# Swapping side chains on a nanobody against a winged helix-turn-helix regulator

The target is a winged helix-turn-helix transcriptional regulator from Micrococcaceae, or possibly one domain of it.

Target sequence: MHMLEVLEVAAEPTRKRLVQLLGSGERTVTELARHFPVSRSAISQHLLLLIEAGLLDARKDGRQRYYSLTRAGIARLKKETESFWNTELDLLAAEASQLAAGGQPTASPMAHPGEQP

Starting nanobody: QWQLVESGGGLVQAGGSLRLSCTASGRPLRYFLVGWYRQTAGNEREWVAYIDSDGDTDYADSVKGRFTISRDNAKNTVYLQMNSLKPEDTAVYYCAAALDFGDPKPAPDEYDSWGQGTPVTVSS

Folding the sequences together gives this model.
């Protein structure tokens, strides 16, 4: 089964807002839907995607169903976010080193330009 | 994208039994509430029973004690066991599924999918 990354699923604007609303505690679909100009059914489809990604879980209390962020899903979202930024910082550092090494000293050489002949 | 298919309907004598099946394809029913409804000519669909994603059930008063709804997620199927059938149980029976978001239960327009219906006739 191909699983969507949690970060990718949570990045869609509606789902991002849903995750933010759930950051302070559990909510019902009715409570969540009040924050959007769409039906409960539309919100429920977004909630299903978040559940399938492992970011949400649901519990039943009487006749109500409450949604909350899972500890595992939050941990994975944090890890994926950190991995994304670490990769971007590595690419930027590599690009800056490449520019400094390959560029002629036209304006300002790198503080430590490496072993130029 | 996904479909519900009912089966198990037919003709039965009063006092008899039938088991209706509602099988989903394209999507697992694990997160879904499934309802059974029935409809006679010229009338609106009447709610019969629900089973939620946790397996909790509820029944209309007219069928309580005679009908049992159950689910088998491994077969992606929900069953309606109908015992002690009466002529007034004659109808077309429909299953419907919606994401189980809890109460209030889905309004008819909140179901994601409906089956095509399976006719049940109970003769006296």
């Amino acid at each position: 089964m191909h699983m969507l990354e949690v970060l990718e699923v949570a990045a869609e604007p509606t789902r991002k807002r849903l995750v933010q609303l759930l950051g302070s505690g559990e909510r019902t679909v009715t409570e969540l839907a009040r924050h959007f100009p769409v039906s409960r059914s539309a919100i429920s489809q977004h909630l299903l995607l978040l559940i399938e990604a492992g970011l949400l879980d649901a519990r039943k209390d009487g006749r109500q169903r409450y949604y909350s962020l899972t500890r595992a899903g939050i941990a994975r979202l944090k890890k994926e976010t950190e991995s994304f930024w670490n990769t971007e910082l590595d690419l930027l550092a590599a690009e800056a080193s490449q520019l400094a090494a390959g560029g002629q000293p036209t304006a300002s050489p790198m503080a430590h330009p490496g072993e130029q002949p | 994208q996904w479909q519900l298919v009912e089966s198990g309907g037919g003709l039965v004598q009063a006092g008899g039994s039938l088991r209706l099946s509602c099988t989903a394809s394209g999507r697992p029913l694990r997160y879904f509430l499934v309802g059974w409804y029935r409809q006679t000519a010229g009338n609106e669909r009447e709610w019969v029973a629900y089973i939620d994603s946790d397996g909790d059930t509820d029944y209309a008063d007219s069928v309580k004690g005679r009908f049992t709804i159950s689910r088998d997620n491994a077969k992606n199927t929900v069953y309606l066991q109908m015992n002690s059938l009466k002529p007034e149980d004659t109808a077309v029976y429909y299953c419907a599924a919606a994401l189980d978001f809890g109460d209030p239960k889905p309004a008819p327009d909140e179901y994601d999918s409906w089956g095509q219906g399976t006719p049940v006739t109970v003769s006296s």

Numbering runs sequentially along each chain and follows no antibody scheme. The target site includes Val29, Arg40, Ser41, Ser44, Gln45, Leu47, Leu48, Leu49, Ile51 and Glu52 in helices, Lys60, Gln64, Arg65 and Tyr67 in strands, and Arg63 in a loop. All structures and binding changes here are computed predictions, not observations.

## 1. D103G

One would expect the D103G variant to bind the target more weakly than the starting design. The swap removes a negative charge from CDR3 and makes its backbone more flexible. Neither version can be placed reliably on the target, so no contact explains the result. The starting design stays.

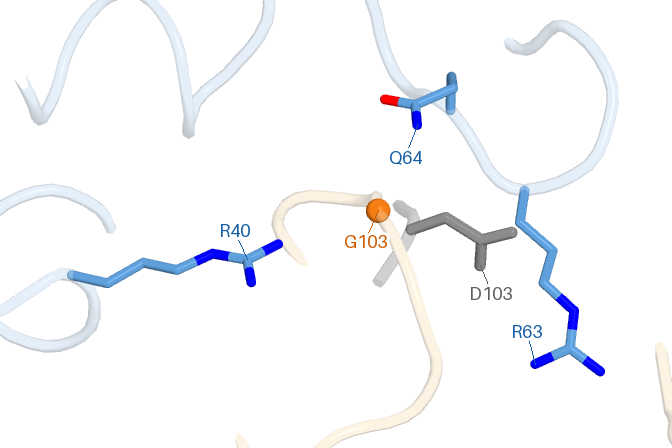
D103G, with the old side chain in gray, the new residue in orange and target Arg40, Arg63 and Gln64 in blue. Dashes in these pictures mark polar contacts in a single prediction; a bond that most other predictions lack is treated as absent in the text.

## 2. D112F

If the starting design is edited by D112F, it is predicted to bind far more strongly. The nanobody now takes a defined position, with its CDR3 Phe112 lying against target Ser44, Gln45 and Leu48. An aromatic ring can cover this uncharged helix surface in a way that a short, charged aspartate cannot, which probably gives the loop an anchor. The swap is carried forward.

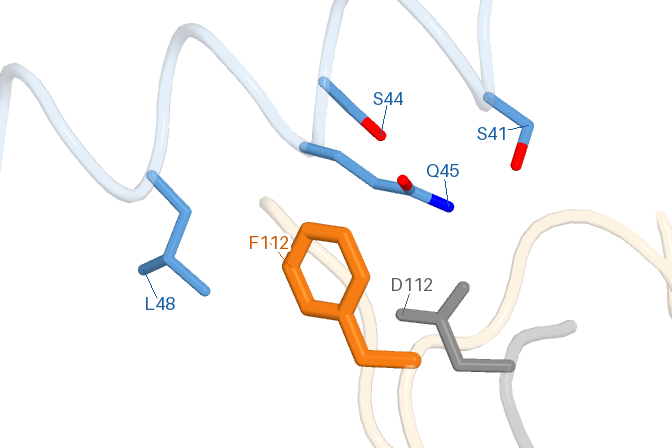
D112F with target Ser41, Ser44, Gln45 and Leu48.

## 3. D56Y + D109S

D56Y + D109S makes predicted binding far worse than in the best design so far. Beforehand, binder Asp56 in CDR2 forms a salt bridge with target Lys60, while binder Asp109 in CDR3 only grazes target Ser41. Afterward, the nanobody has no dependable placement. Losing the charge pair is a plausible cause, although the swaps are not separated. Both are dropped.

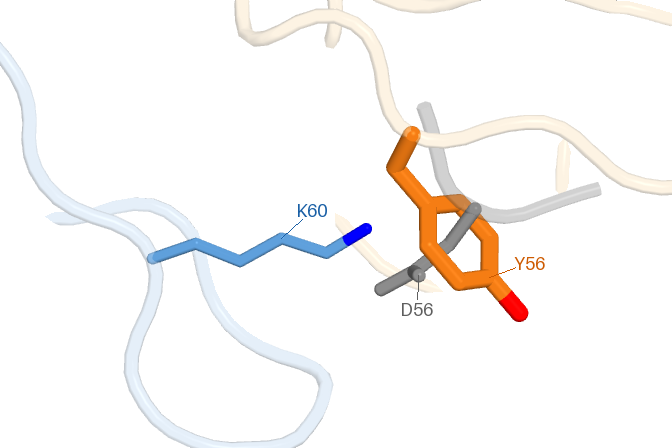
D56Y with target Lys60.

## 4. F32L + F101M

The verdict on F32L + F101M is that it binds better in the model. In CDR1, Leu32 keeps the ring's contact with target Leu48. In CDR3, Met101 still meets target Val29 and Arg40 but gives up Ser44.

Binder Leu99 gains packing against target Leu48, as does binder Pro104 against target Arg40. Hydrogen bonds from binder Ser53, Asp103 and Lys105 to target Arg65, Gln64 and Arg40, respectively, disappear. Slimmer hydrophobic side chains may let the loops settle more snugly, but neither swap can be credited alone. Both join D112F in the best design so far.

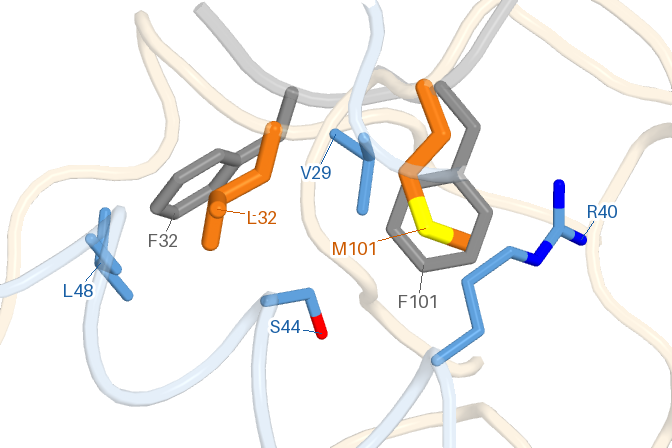
F32L + F101M with target Val29, Arg40, Ser44 and Leu48.

## 5. A98T + M101E

One would expect A98T + M101E to bind far more weakly than the best design so far. Both positions are in CDR3. Ala98 has no lasting target contact, and Thr98 only brushes target Ser44. Binder Glu101 still touches target Val29 but exchanges methionine's packing against Arg40 for a salt bridge.

Binder Leu99 also leaves target Leu48, and binder Pro104 loses its backbone hydrogen bond to target Arg40. The new charge pair apparently does not repay these losses. Neither swap is kept.

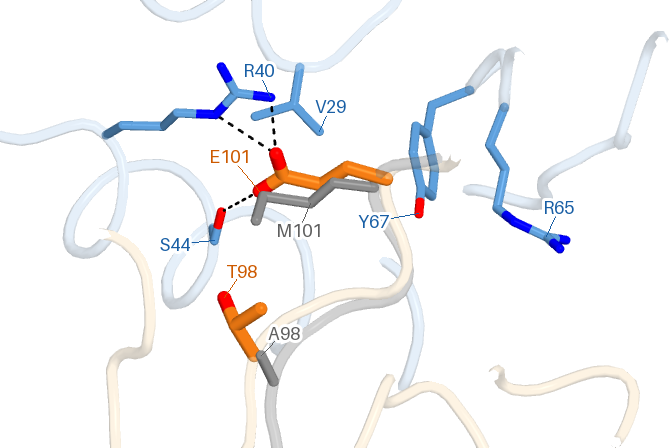
A98T + M101E with target Val29, Arg40, Ser44, Arg65 and Tyr67.

## 6. S53P + D103G

If the best design so far is edited by S53P + D103G, it is predicted to bind less strongly. In CDR2, Pro53 rests against target Arg65, which serine hardly reaches. In CDR3, Gly103 keeps the backbone hydrogen bond to target Arg63 but lacks aspartate's packing and salt bridge there.

Binder Arg27, Leu99 and Pro104 each lose a contact too. Either the missing charge or proline's rigidity could be responsible, and the pair is set aside.

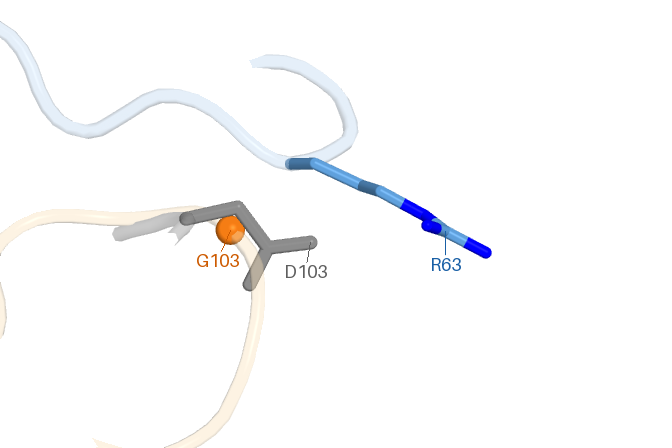
D103G with target Arg63.

## 7. L32T

L32T makes the modelled binding worse. Leu32 in CDR1 sits against target Leu48, whereas the shorter, more polar threonine holds no consistent contact. Binder Asp103 also loses its hydrogen bond, packing and salt bridge with target Arg63.

New contacts from binder Pro28 to target Glu52 and binder Asp109 to target Ser41 do not appear to compensate. Position 32 seems to need enough hydrophobic reach to meet the target leucine, so Leu32 stays.

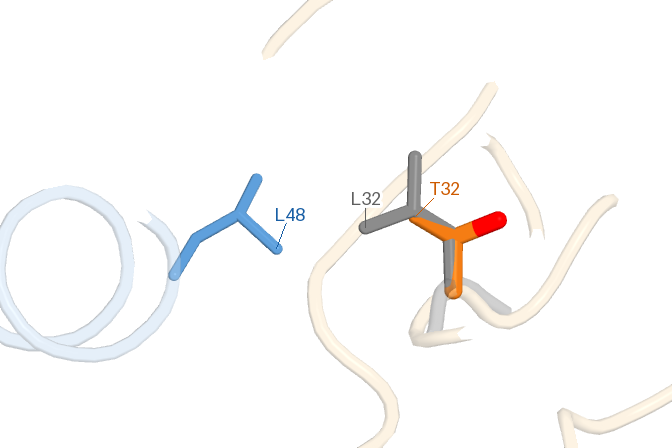
L32T with target Leu48.

## 8. K105R + E110D

For K105R + E110D, the prediction is worse binding. Both CDR3 swaps conserve charge. Binder Lys105 skims target Arg40, and Arg105 finds no stable partner. Binder Asp110 retains glutamate's salt bridge with target Arg40 but loses its packing against Ser41.

Packing also lapses between binder Met101 and target Arg40, and between binder Leu99 and target Leu48. Side-chain shape seems to matter alongside charge. Both swaps are discarded.

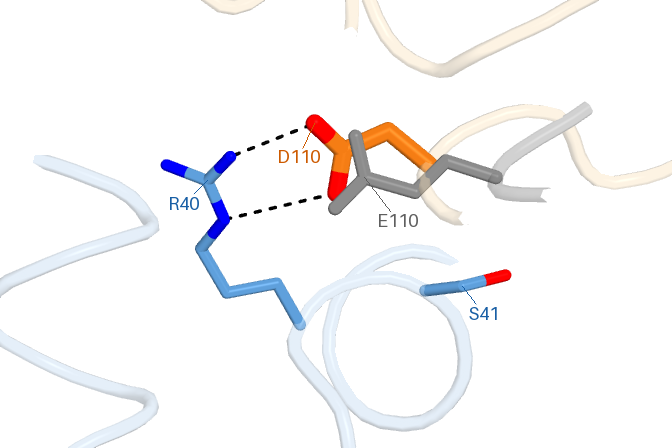
E110D with target Arg40 and Ser41.

## 9. R27I + F112W

One would expect R27I + F112W to bind far more weakly than the best design so far. In CDR1, Ile27 still touches target Leu48 but loses arginine's packing and salt bridge with Glu52. In CDR3, Trp112 keeps the phenylalanine's partners and adds hydrogen bonds to target Ser44 and the backbone of Ser41.

However, binder Leu32 and Leu99 both come away from target Leu48. The larger ring may displace them, or the lost charge pair may dominate. This step cannot distinguish the two, and neither swap is retained.

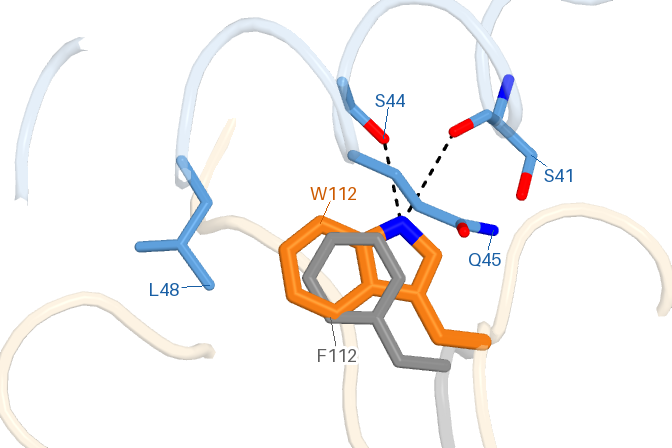
F112W with target Ser41, Ser44, Gln45 and Leu48.

## 10. M101E + P104G

With M101E + P104G in CDR3, the nanobody is predicted to bind far less strongly. Glu101 looks well connected: it keeps packing against target Val29 and Arg40, forms a salt bridge with Arg40, and hydrogen-bonds to Ser44 and the Arg65 backbone.

Binder Gly104, however, loses proline's packing and backbone hydrogen bond with target Arg40, and binder Asp103 loses its salt bridge with target Arg63. A looser loop and the cost of stripping water from glutamate could both contribute. The pair is dropped.

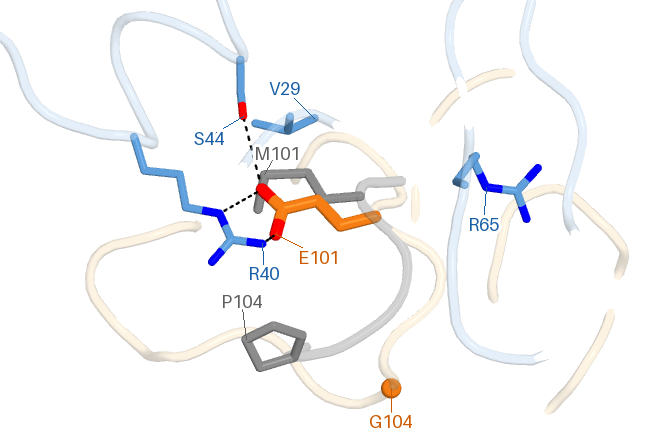
M101E + P104G with target Val29, Arg40, Ser44 and Arg65.

## 11. E110D

E110D alone makes predicted binding worse. As in step 8, the CDR3 aspartate keeps the salt bridge to target Arg40 but no longer lies against Ser41. Binder Arg27, Leu99 and Pro104 also lose contacts with target Glu52, Leu48 and Arg40, respectively. Glutamate's extra methylene probably lets it reach the arginine without pulling the loop out of position. Glu110 stays.

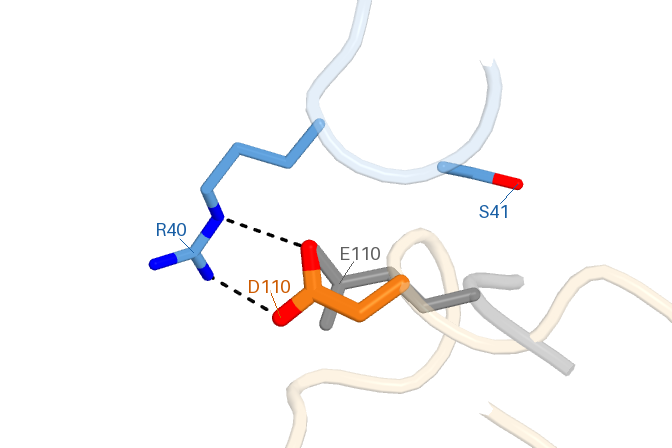
E110D beside target Arg40 and Ser41.

## 12. A98T

The verdict on A98T is that modelled binding stays about the same. Neither alanine nor threonine holds a target contact from this CDR3 position, which probably explains the tolerance. Binder Glu110 gains packing against target Arg40, while binder Arg27 loses it against target Glu52. The result points toward M101E as the main liability in step 5. Ala98 is retained.

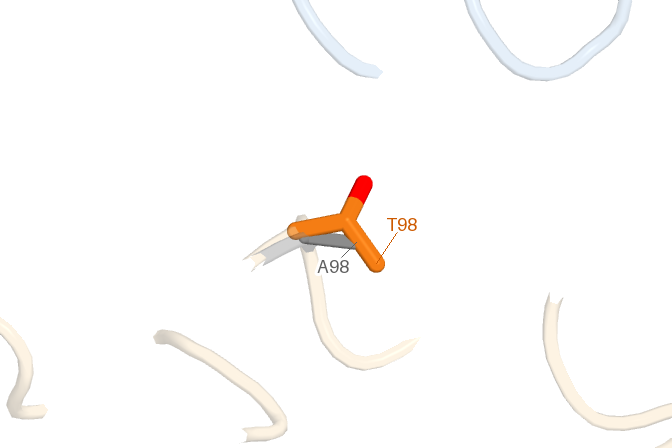
A98T, with no target residue close enough to be drawn.

## 13. S53P

One would expect S53P to bind more weakly than the best design so far. The CDR2 proline again leans on target Arg65. Meanwhile, binder Arg27 and Leu99 lose packing against target Glu52 and Leu48, and binder Asp103 loses its backbone hydrogen bond with target Arg63.

Proline may constrain CDR2 in a way that shifts the other loops. This also means that step 6 cannot be blamed on D103G alone. Ser53 stays.

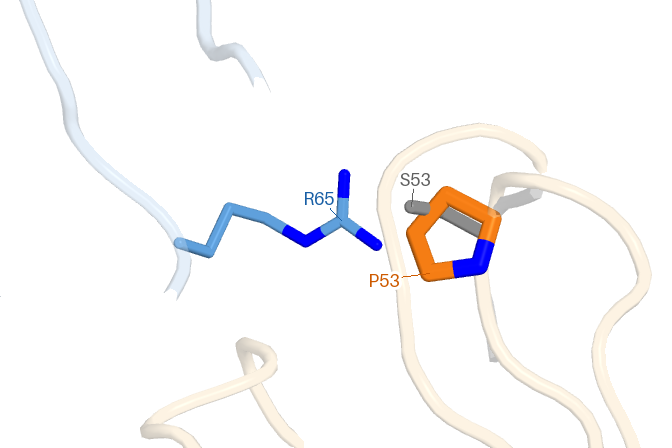
S53P with target Arg65.

## 14. D109S + F112L

If CDR3 is edited by D109S + F112L, the nanobody is predicted to bind less strongly. Binder Ser109 gains a backbone hydrogen bond to target Ser41, but binder Leu112 reaches only target Gln45, giving up Ser44 and Leu48. Binder Leu99 and Asp103 lose contacts as well. Reduced coverage of the helix is a likely cause, though F112L is not tested alone. Neither swap is kept.

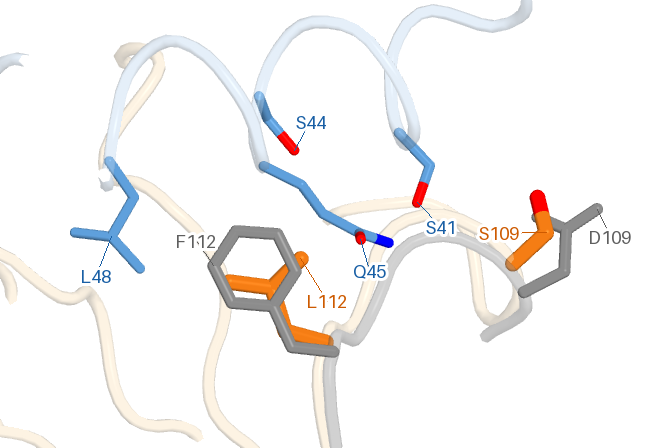
D109S + F112L with target Ser41, Ser44, Gln45 and Leu48.

## 15. M101E

M101E alone makes predicted binding far worse. The CDR3 glutamate touches target Val29, forms a salt bridge with Arg40 and hydrogen-bonds to Ser44. Yet target Arg40 loses the methionine's packing, its contacts with binder Pro104 and its salt bridge with binder Glu110.

Every Glu101 variant fares far worse, although the surrounding losses differ. A shared explanation may be that a carboxylate is costly to bury beside target Val29, even with an arginine to pair with. Met101 stays.

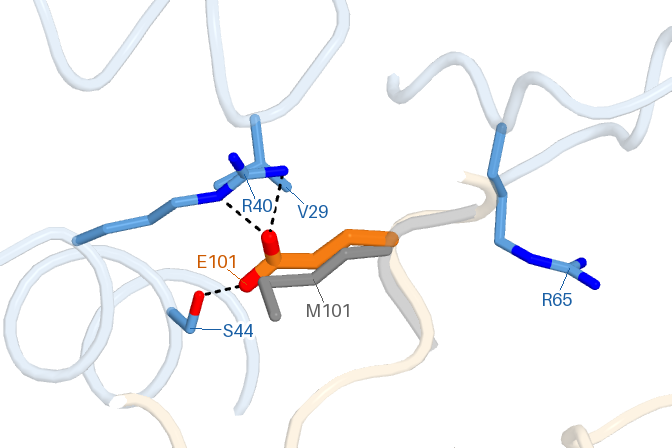
M101E with target Val29, Arg40, Ser44 and Arg65.

## What this target wants from a binder

The best design overall comes from step 4 and carries F32L + F101M + D112F. It is predicted to bind far better than the start, with moderate confidence in the modelled interface.

Final nanobody: QWQLVESGGGLVQAGGSLRLSCTASGRPLRYLLVGWYRQTAGNEREWVAYIDSDGDTDYADSVKGRFTISRDNAKNTVYLQMNSLKPEDTAVYYCAAALDMGDPKPAPDEYFSWGQGTPVTVSS

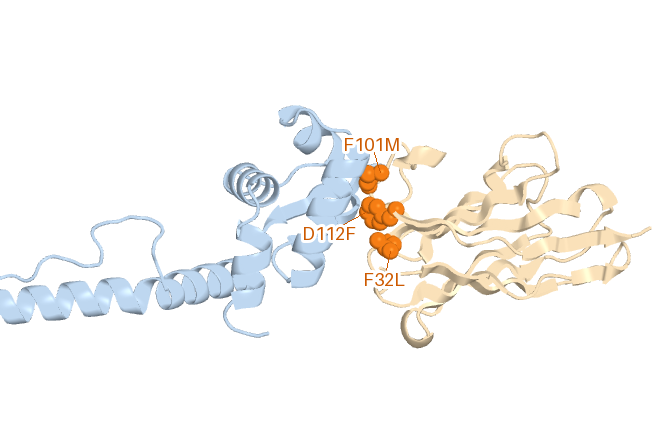
The final complex, with the target in pale blue, the binder in pale orange and side chains that differ from the start as orange spheres.

The predictions favor hydrophobic coverage around target Leu48, supplied by binder Tyr31, Leu32, Leu99 and Phe112. Phenylalanine at 112 is the clearest single gain. Beside target Val29 and Arg40, they favor an uncharged, hydrophobic side chain such as methionine at binder position 101, with Pro104 also against the arginine.

Complementary charges surround this core in the model. Binder Arg27 pairs with target Glu52, binder Glu110 with target Arg40, and binder Asp103 with target Arg63. Binder Asp52, Asp54, Asp56 and Asp100 face the basic patch of target Lys60 and Arg65, though none of these aspartates is tested alone.

On the binder, the predictions argue against glutamate at 101, threonine at 32, proline at 53 and the shorter aspartate at 110, and less securely against glycine at 103. They favor keeping existing packing intact over gaining a salt bridge or hydrogen bond at its expense.